User: The target is 3-hydroxyacyl-CoA dehydrogenase from an unclassified Curtobacterium.

Target sequence: MKGARVAEEAHRIDDDEGPEREVVRLVPAPVPTDAHDTARALGLCVAEVLTGAREVDSIARWITDEVHRHLQQRAAVAARSRQVGGRAPARALMRVGSVLVCRPADGVAEATVIVHTRSHARAVALRLEERQGRWRATAVGVL

Starting minibinder sequence: SKAEKRKQLSEIIDALYESAKDKEITTEEFKLVARVVIKSNFDVDLFIEMIRENFSDDELTKRLVKIIRKEAQ

Backbone model:
Amino acid sequence: MKGARVAEEAHRIDDDEGPEREVVRLVPAPVPTDAHDTARALGLCVAEVLTGAREVDSIARWITDEVHRHLQQRAAVAARSRQVGGRAPARALMRVGSVLVCRPADGVAEATVIVHTRSHARAVALRLEERQGRWRATAVGVL
Amino acid sequence: SKAEKRKQLSEIIDALYESAKDKEITTEEFKLVARVVIKSNFDVDLFIEMIRENFSDDELTKRLVKIIRKEAQ
């Protein structure tokens, strides 16, 4: 048999075997495979990030670096506002309302996800792009 | 159904209204929403009417309506 390891190249092989496999999963249920379910899951997760209930890193596999930076900035602003007001991160239940999705091009989806708290509705706007059977957010607007 | 789509538009309008109280709605953010509404076979004239009915800031309303009309072309 082959006596030697088949090691093509050593780009972070030993140290990074973890990151590509499964850093964080968005939901305990089956991984979303279509744009609608991906948008719904991400919309809820984004809303949770802004309330302090979820870390941005927990969805890193589902967003680009640019979206990650944007959400981190928005989350930091929101956290400072809560701190000034003496409020803890919200434990309020969040519920997904409407999920609207369109497909302007092959491999591209645009979505608006409405997320409710007790007293407010929030819109999360997403642009998703598909790669090798998986959707990632390439733009986000939190309204 | 028509009633369900109207409810969905109401949810969008409510979210936009809440956002406008706290910050300016950017053209980029609203464009994403408008594109989805237009491409999802919603009644665009109804969407515009609901924006006019729910927003009192005349300049904001004109800006949002202009974006919707450009995206609908």

Model: All structures and changes in binding described here are computed predictions, not measurements.

User: What does V36->I do, in the binder's second helix?

Model: Computed binding goes down sharply. V36 sits against target L100, E110 and A111, and isoleucine keeps these while reaching C102 and T112. More contact is no help here, which suggests that the space suits valine and is tight for an extra carbon.

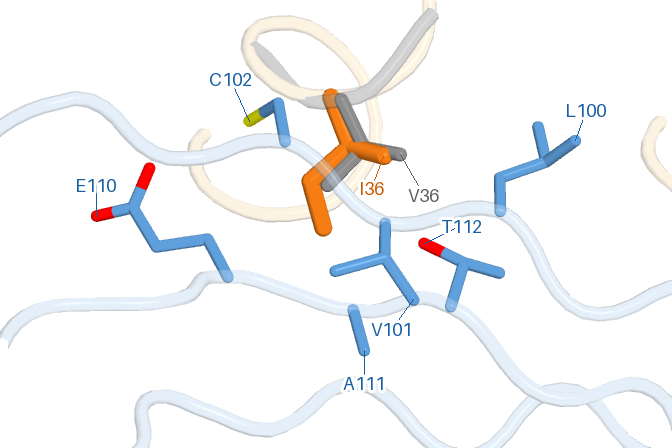
V36->I near target L100, C102, E110, A111 and T112, with the old side chain gray, the new one orange and the target's residues blue. The close-ups each come from a single predicted structure, whose polar contacts are dashed; the text goes by what most predictions agree on, which may be fewer bonds.

User: And L16->F, in the first helix?

Model: It is predicted to weaken binding greatly. Leucine only grazes target L143, while phenylalanine rests against it. Elsewhere, binder Q8 loses target S98 and binder R35 stops packing against target E110, so the ring may shift how the helices sit.

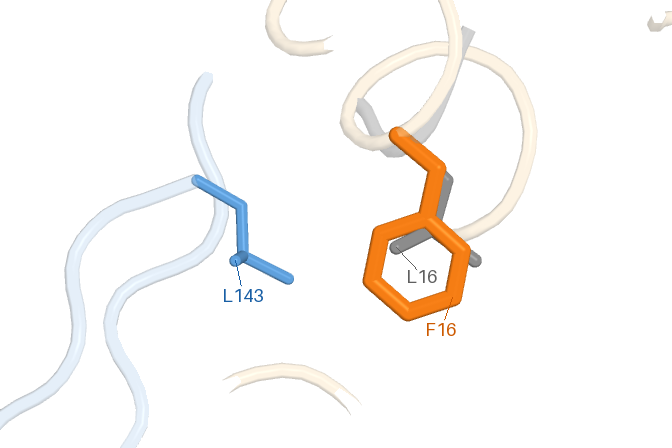
L16->F beside target L143.

User: What about S19->R in the first helix, with F42->I in a loop?

Model: The pair underperforms in silico. R19 keeps serine's contact with target L143 but brings positive charge near target R74 and R122. I42 retains little of phenylalanine's contact with target L100. Repulsion, lost packing or both could be responsible.

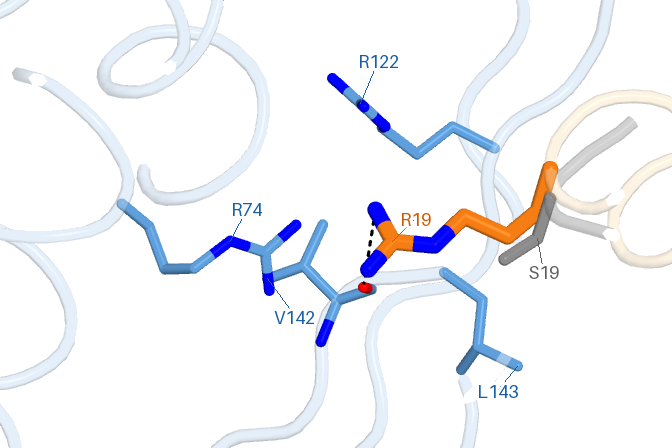
S19->R with target R74, R122, V142 and L143.

User: How do Q8->D and E11->T fare, both in the first helix?

Model: Computed binding stays about level, so the starting design remains the current lead. E11 hydrogen-bonds to target S98 and H116, whereas T11 simply lies against target I114 and A121. Meanwhile, binder position 8 goes from touching target S98 to hydrogen-bonding with it, which may compensate.

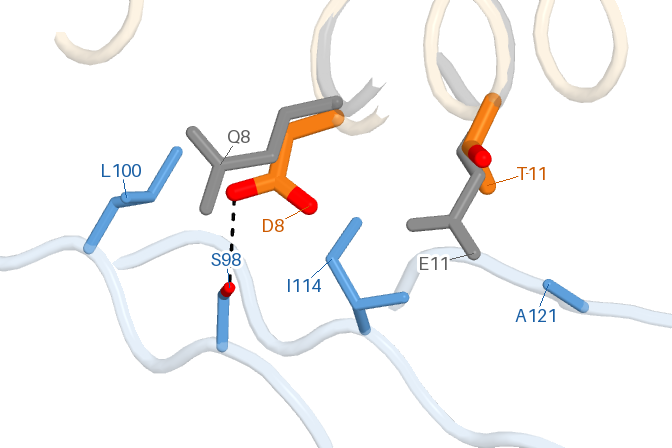
Q8->D and E11->T near target S98, L100, I114 and A121, with the old binder overlaid on the new pose.

User: What happens with E11->R alone?

Model: The design is far less likely to bind, by the model. Arginine keeps a hydrogen bond to target S98, but loses glutamate's bond to that residue's backbone and its contacts with target H116 and I114. Since threonine is tolerated in the previous pair, arginine's length or positive charge may matter beyond the lost bonds.

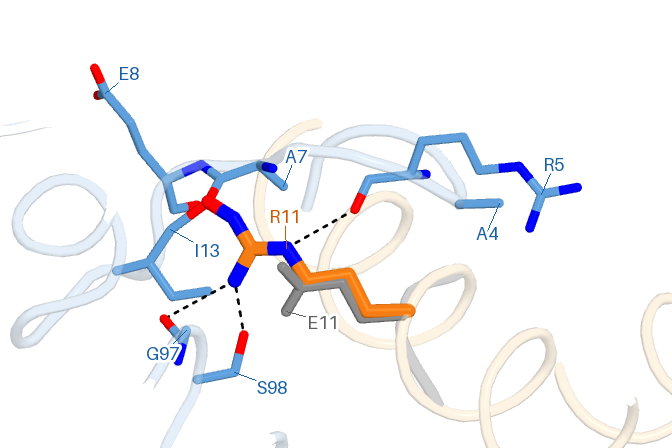
E11->R near target G97 and S98, with the old binder overlaid on the new pose.

User: What about A15->G in the first helix and K39->E in the second?

Model: The predicted effect is strongly negative. Alanine's methyl group nestles against target A121, R122 and A123, and glycine leaves only faint contact. Binder position 39 touches target C102 either way. Losing the methyl, along with glycine's tendency to loosen helices, is a plausible cause, though the charge reversal could contribute.

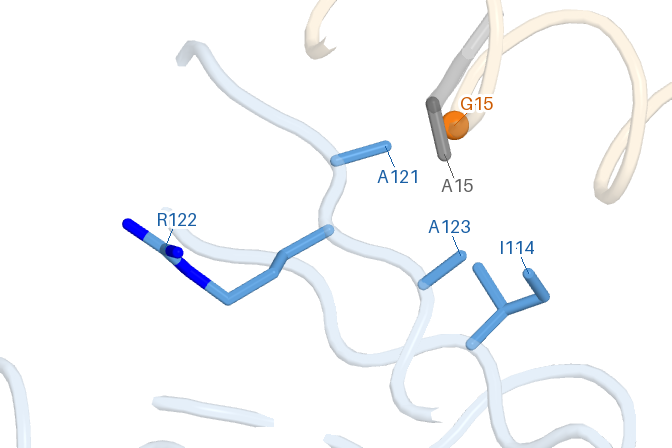
A15->G with target I114, A121, R122 and A123.

User: And E18->D, in the first helix?

Model: Computed binding goes up, and this becomes the current lead. Glutamate only brushes target H120 and A121. Aspartate settles against H120 and hydrogen-bonds to the backbone of A121, so the shorter side chain seems to put the same charge at a more useful distance.

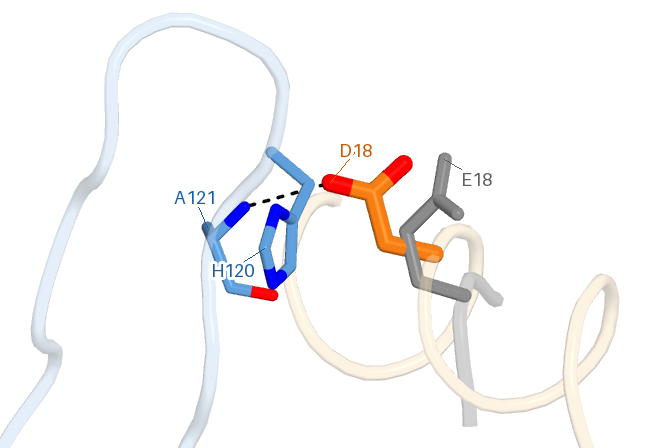
E18->D beside target H120 and A121.

User: With D18 carried forward, what does V36->E do?

Model: It underperforms badly in silico. The model cannot place this binder reliably, so its new contacts are unknown. Valine lies against target L100, E110 and A111, and a carboxylate there would presumably be partly buried beside another negative charge.

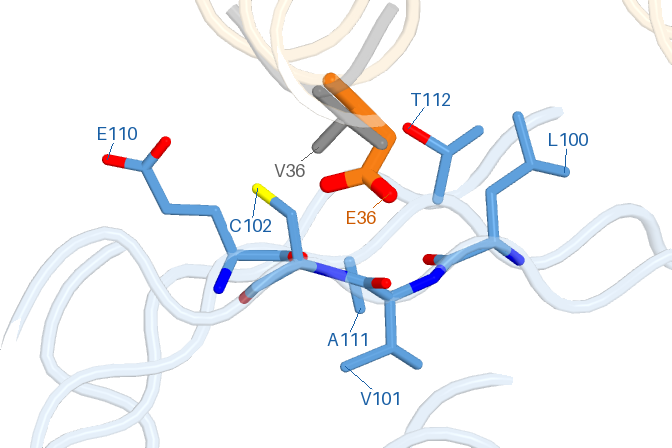
V36->E with target L100, E110, A111 and neighbouring residues.

User: How about I12->P in the first helix, with S40->N in the second?

Model: Together they are predicted to weaken binding greatly. Binder position 12 makes only slight contact with target L100 and I114, before and after. Serine at 40 skims target V101 and C102, while asparagine meets L100 and hydrogen-bonds to the V101 backbone. Proline may distort the helix, but this step cannot separate the two substitutions.

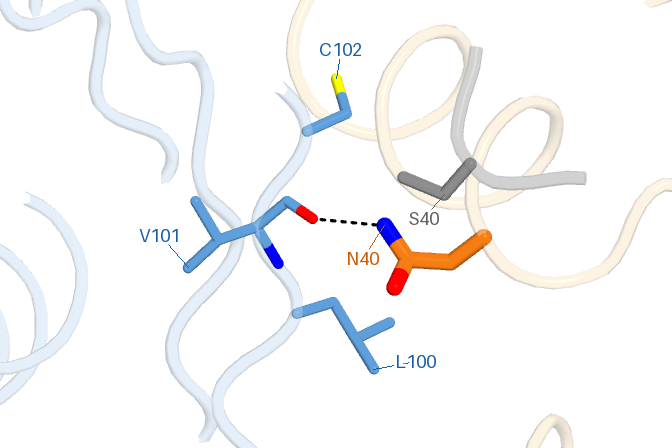
S40->N near target L100, V101 and C102.

User: What if E11->R is combined with S19->N?

Model: Computed binding falls steeply. R11 loses glutamate's hydrogen bonds to target S98 and H116, and binder D18 loses its bond to target A121. N19 keeps serine's contact with target L143 and adds a bond to its backbone. The drop resembles that with E11->R alone, making arginine the likelier cause.

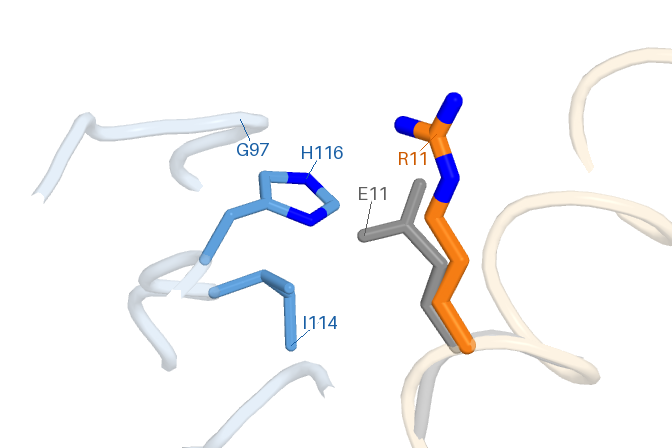
E11->R near target G97, I114 and H116, with the old binder overlaid on the new pose.

User: And S40->Q on its own?

Model: The predicted effect is negative. Glutamine replaces serine's light touch on target V101 and C102 with a hydrogen bond to the V101 backbone. That bond may not repay the cost of stripping water from an amide beside a largely nonpolar patch.

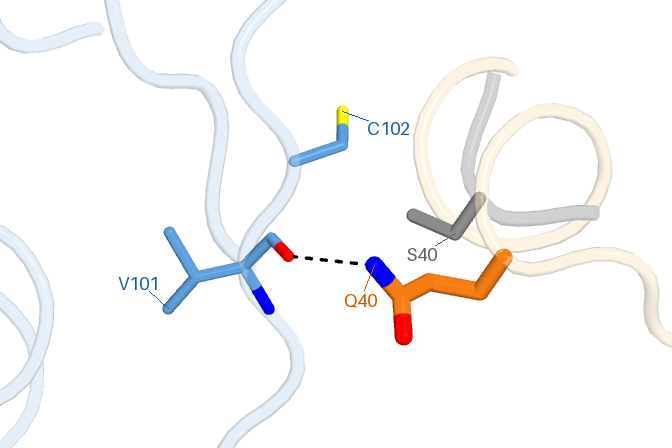
S40->Q beside target V101 and C102.

User: What do L32->R and K39->N do, both in the second helix?

Model: The pair outperforms the current lead in silico and takes its place. Binder position 32 keeps target A125 but loses V140, and position 39 keeps target C102 but loses P104. These contacts do not explain the gain, and neither substitution can be credited alone.

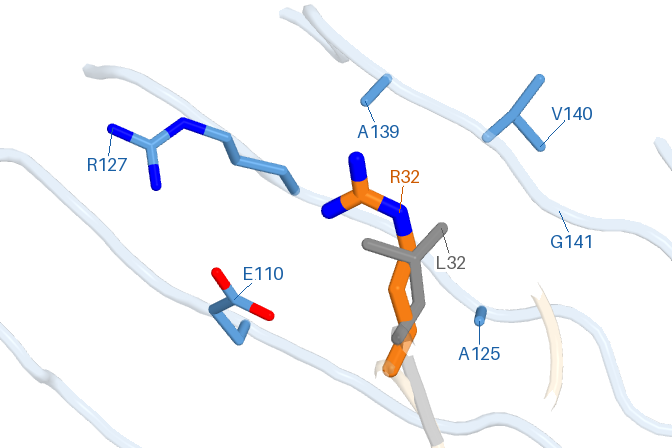
L32->R with target E110, A125, R127 and V140.

User: Building on that, what about D18->Y and F42->W?

Model: This design is less likely to bind, by the model. Tyrosine still touches target H120 but gives up aspartate's bond to the target A121 backbone. Tryptophan contacts target L100 just as phenylalanine does. The lost bond fits the decline, though the larger ring at 42 may share the blame.

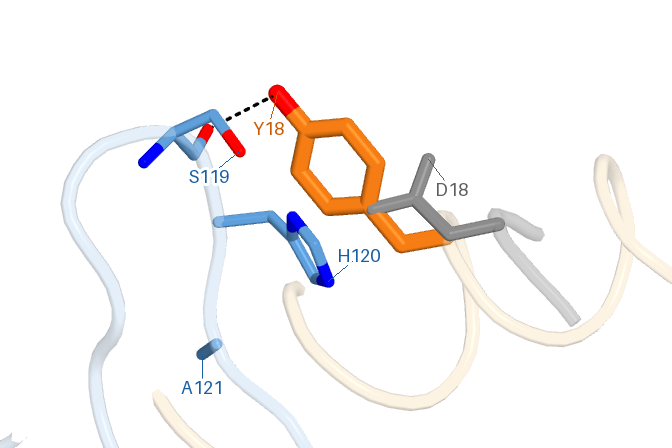
D18->Y near target S119, H120 and A121.

User: How about K23->R in the loop after the first helix, with V33->A in the second helix?

Model: Computed binding drops a long way. Binder position 23 stays positive near target R74, trading contact with target L143 for a hydrogen bond to the V142 backbone. Valine at 33 fits against target T112 and L143, which alanine hardly reaches. That lost packing is a likely contributor, though it is not isolated.

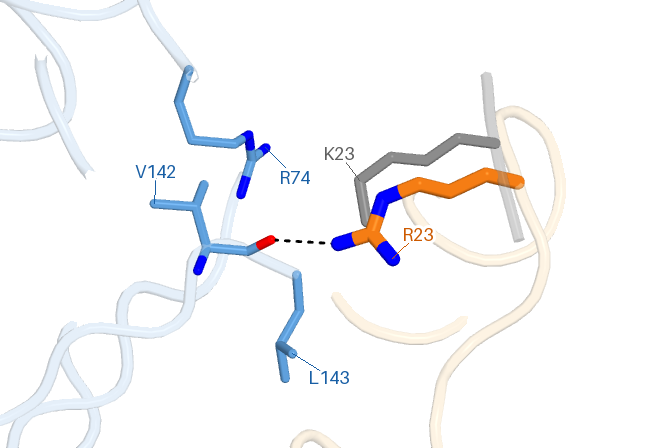
K23->R with target R74, V142 and L143.

User: And E11->D with D14->V, in the first helix?

Model: The predicted effect is about neutral, and neither is kept. Aspartate at 11 preserves glutamate's hydrogen bonds to target S98 and H116, suggesting that either acid can serve. Binder position 14 only grazes target A121 with either side chain.

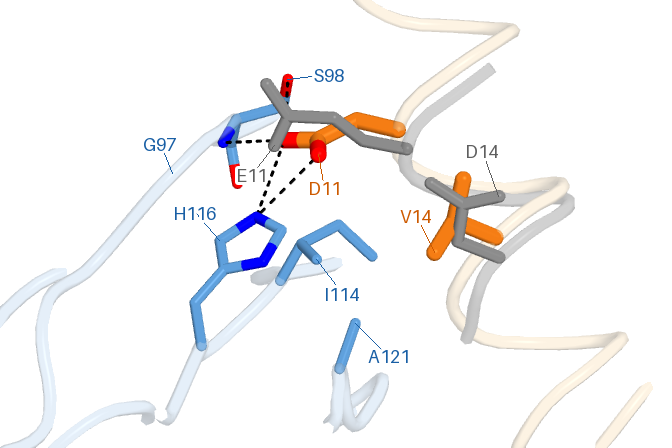
E11->D and D14->V near target S98, I114, H116 and A121.

User: What about S19->G with S40->L?

Model: They are predicted to strengthen binding, and both are carried forward. Glycine gives up most of serine's contact with target L143, while leucine fills out the contact at 40, covering target L100, V101 and C102. Binder D22 also gains a hydrogen bond to target H120 and a salt bridge with R122. Leucine plausibly suits the nonpolar patch and glycine may let the first helix settle, but their shares are unknown.

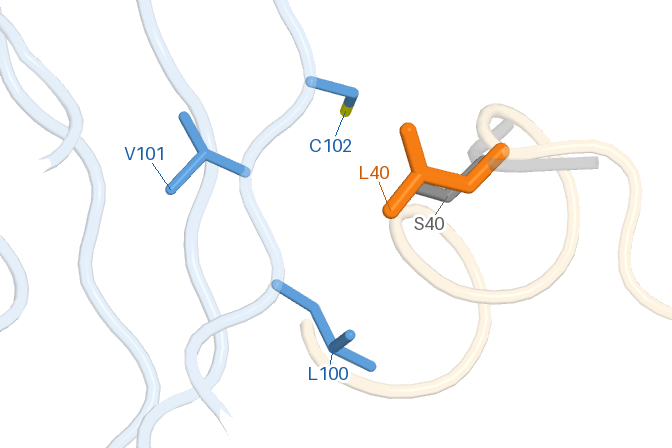
S40->L beside target L100, V101 and C102.

User: Which design is best overall?

Model: The current lead, carrying E18->D, S19->G, L32->R, K39->N and S40->L. It is far more likely to bind than the starting design, by the model, and its interface is predicted with confidence.

Final sequence: SKAEKRKQLSEIIDALYDGAKDKEITTEEFKRVARVVINLNFDVDLFIEMIRENFSDDELTKRLVKIIRKEAQ

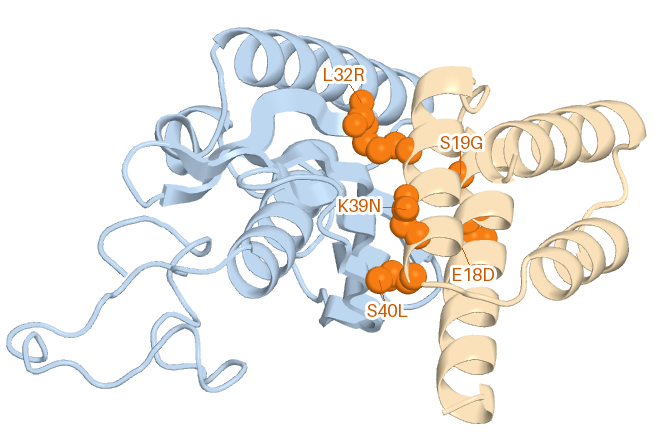
The whole final complex, with the target pale blue, the binder pale orange and side chains that differ from the start as orange spheres.

User: What does this target want from a binder?

Model: The predictions favor closely fitted nonpolar side chains over the target's strands. Binder V36, L40 and F42 gather around target L100, V33 meets target T112 and L143, and A15 fits against target I114 and A121 through A123. Valine is preferred at 36, while leucine at 40 has support only as part of a pair.

Around this core, they favor acids on the first helix: glutamate or aspartate at 11 for target S98 and H116, aspartate at 18 for target H120 and A121, and D22 for target R122. In the final model, binder E29 also pairs with target R74, and binder R32 and R35 with target E110.

They disfavor arginine at binder position 11, isoleucine or glutamate at 36, phenylalanine at 16 and glutamine at 40. Paired substitutions also suggest, less firmly, avoiding proline at 12, arginine at 19, smaller side chains at 15 and 33, and replacements for F42. An added contact or hydrogen bond does not by itself raise predicted binding; the side chain's size and charge must also suit its surroundings.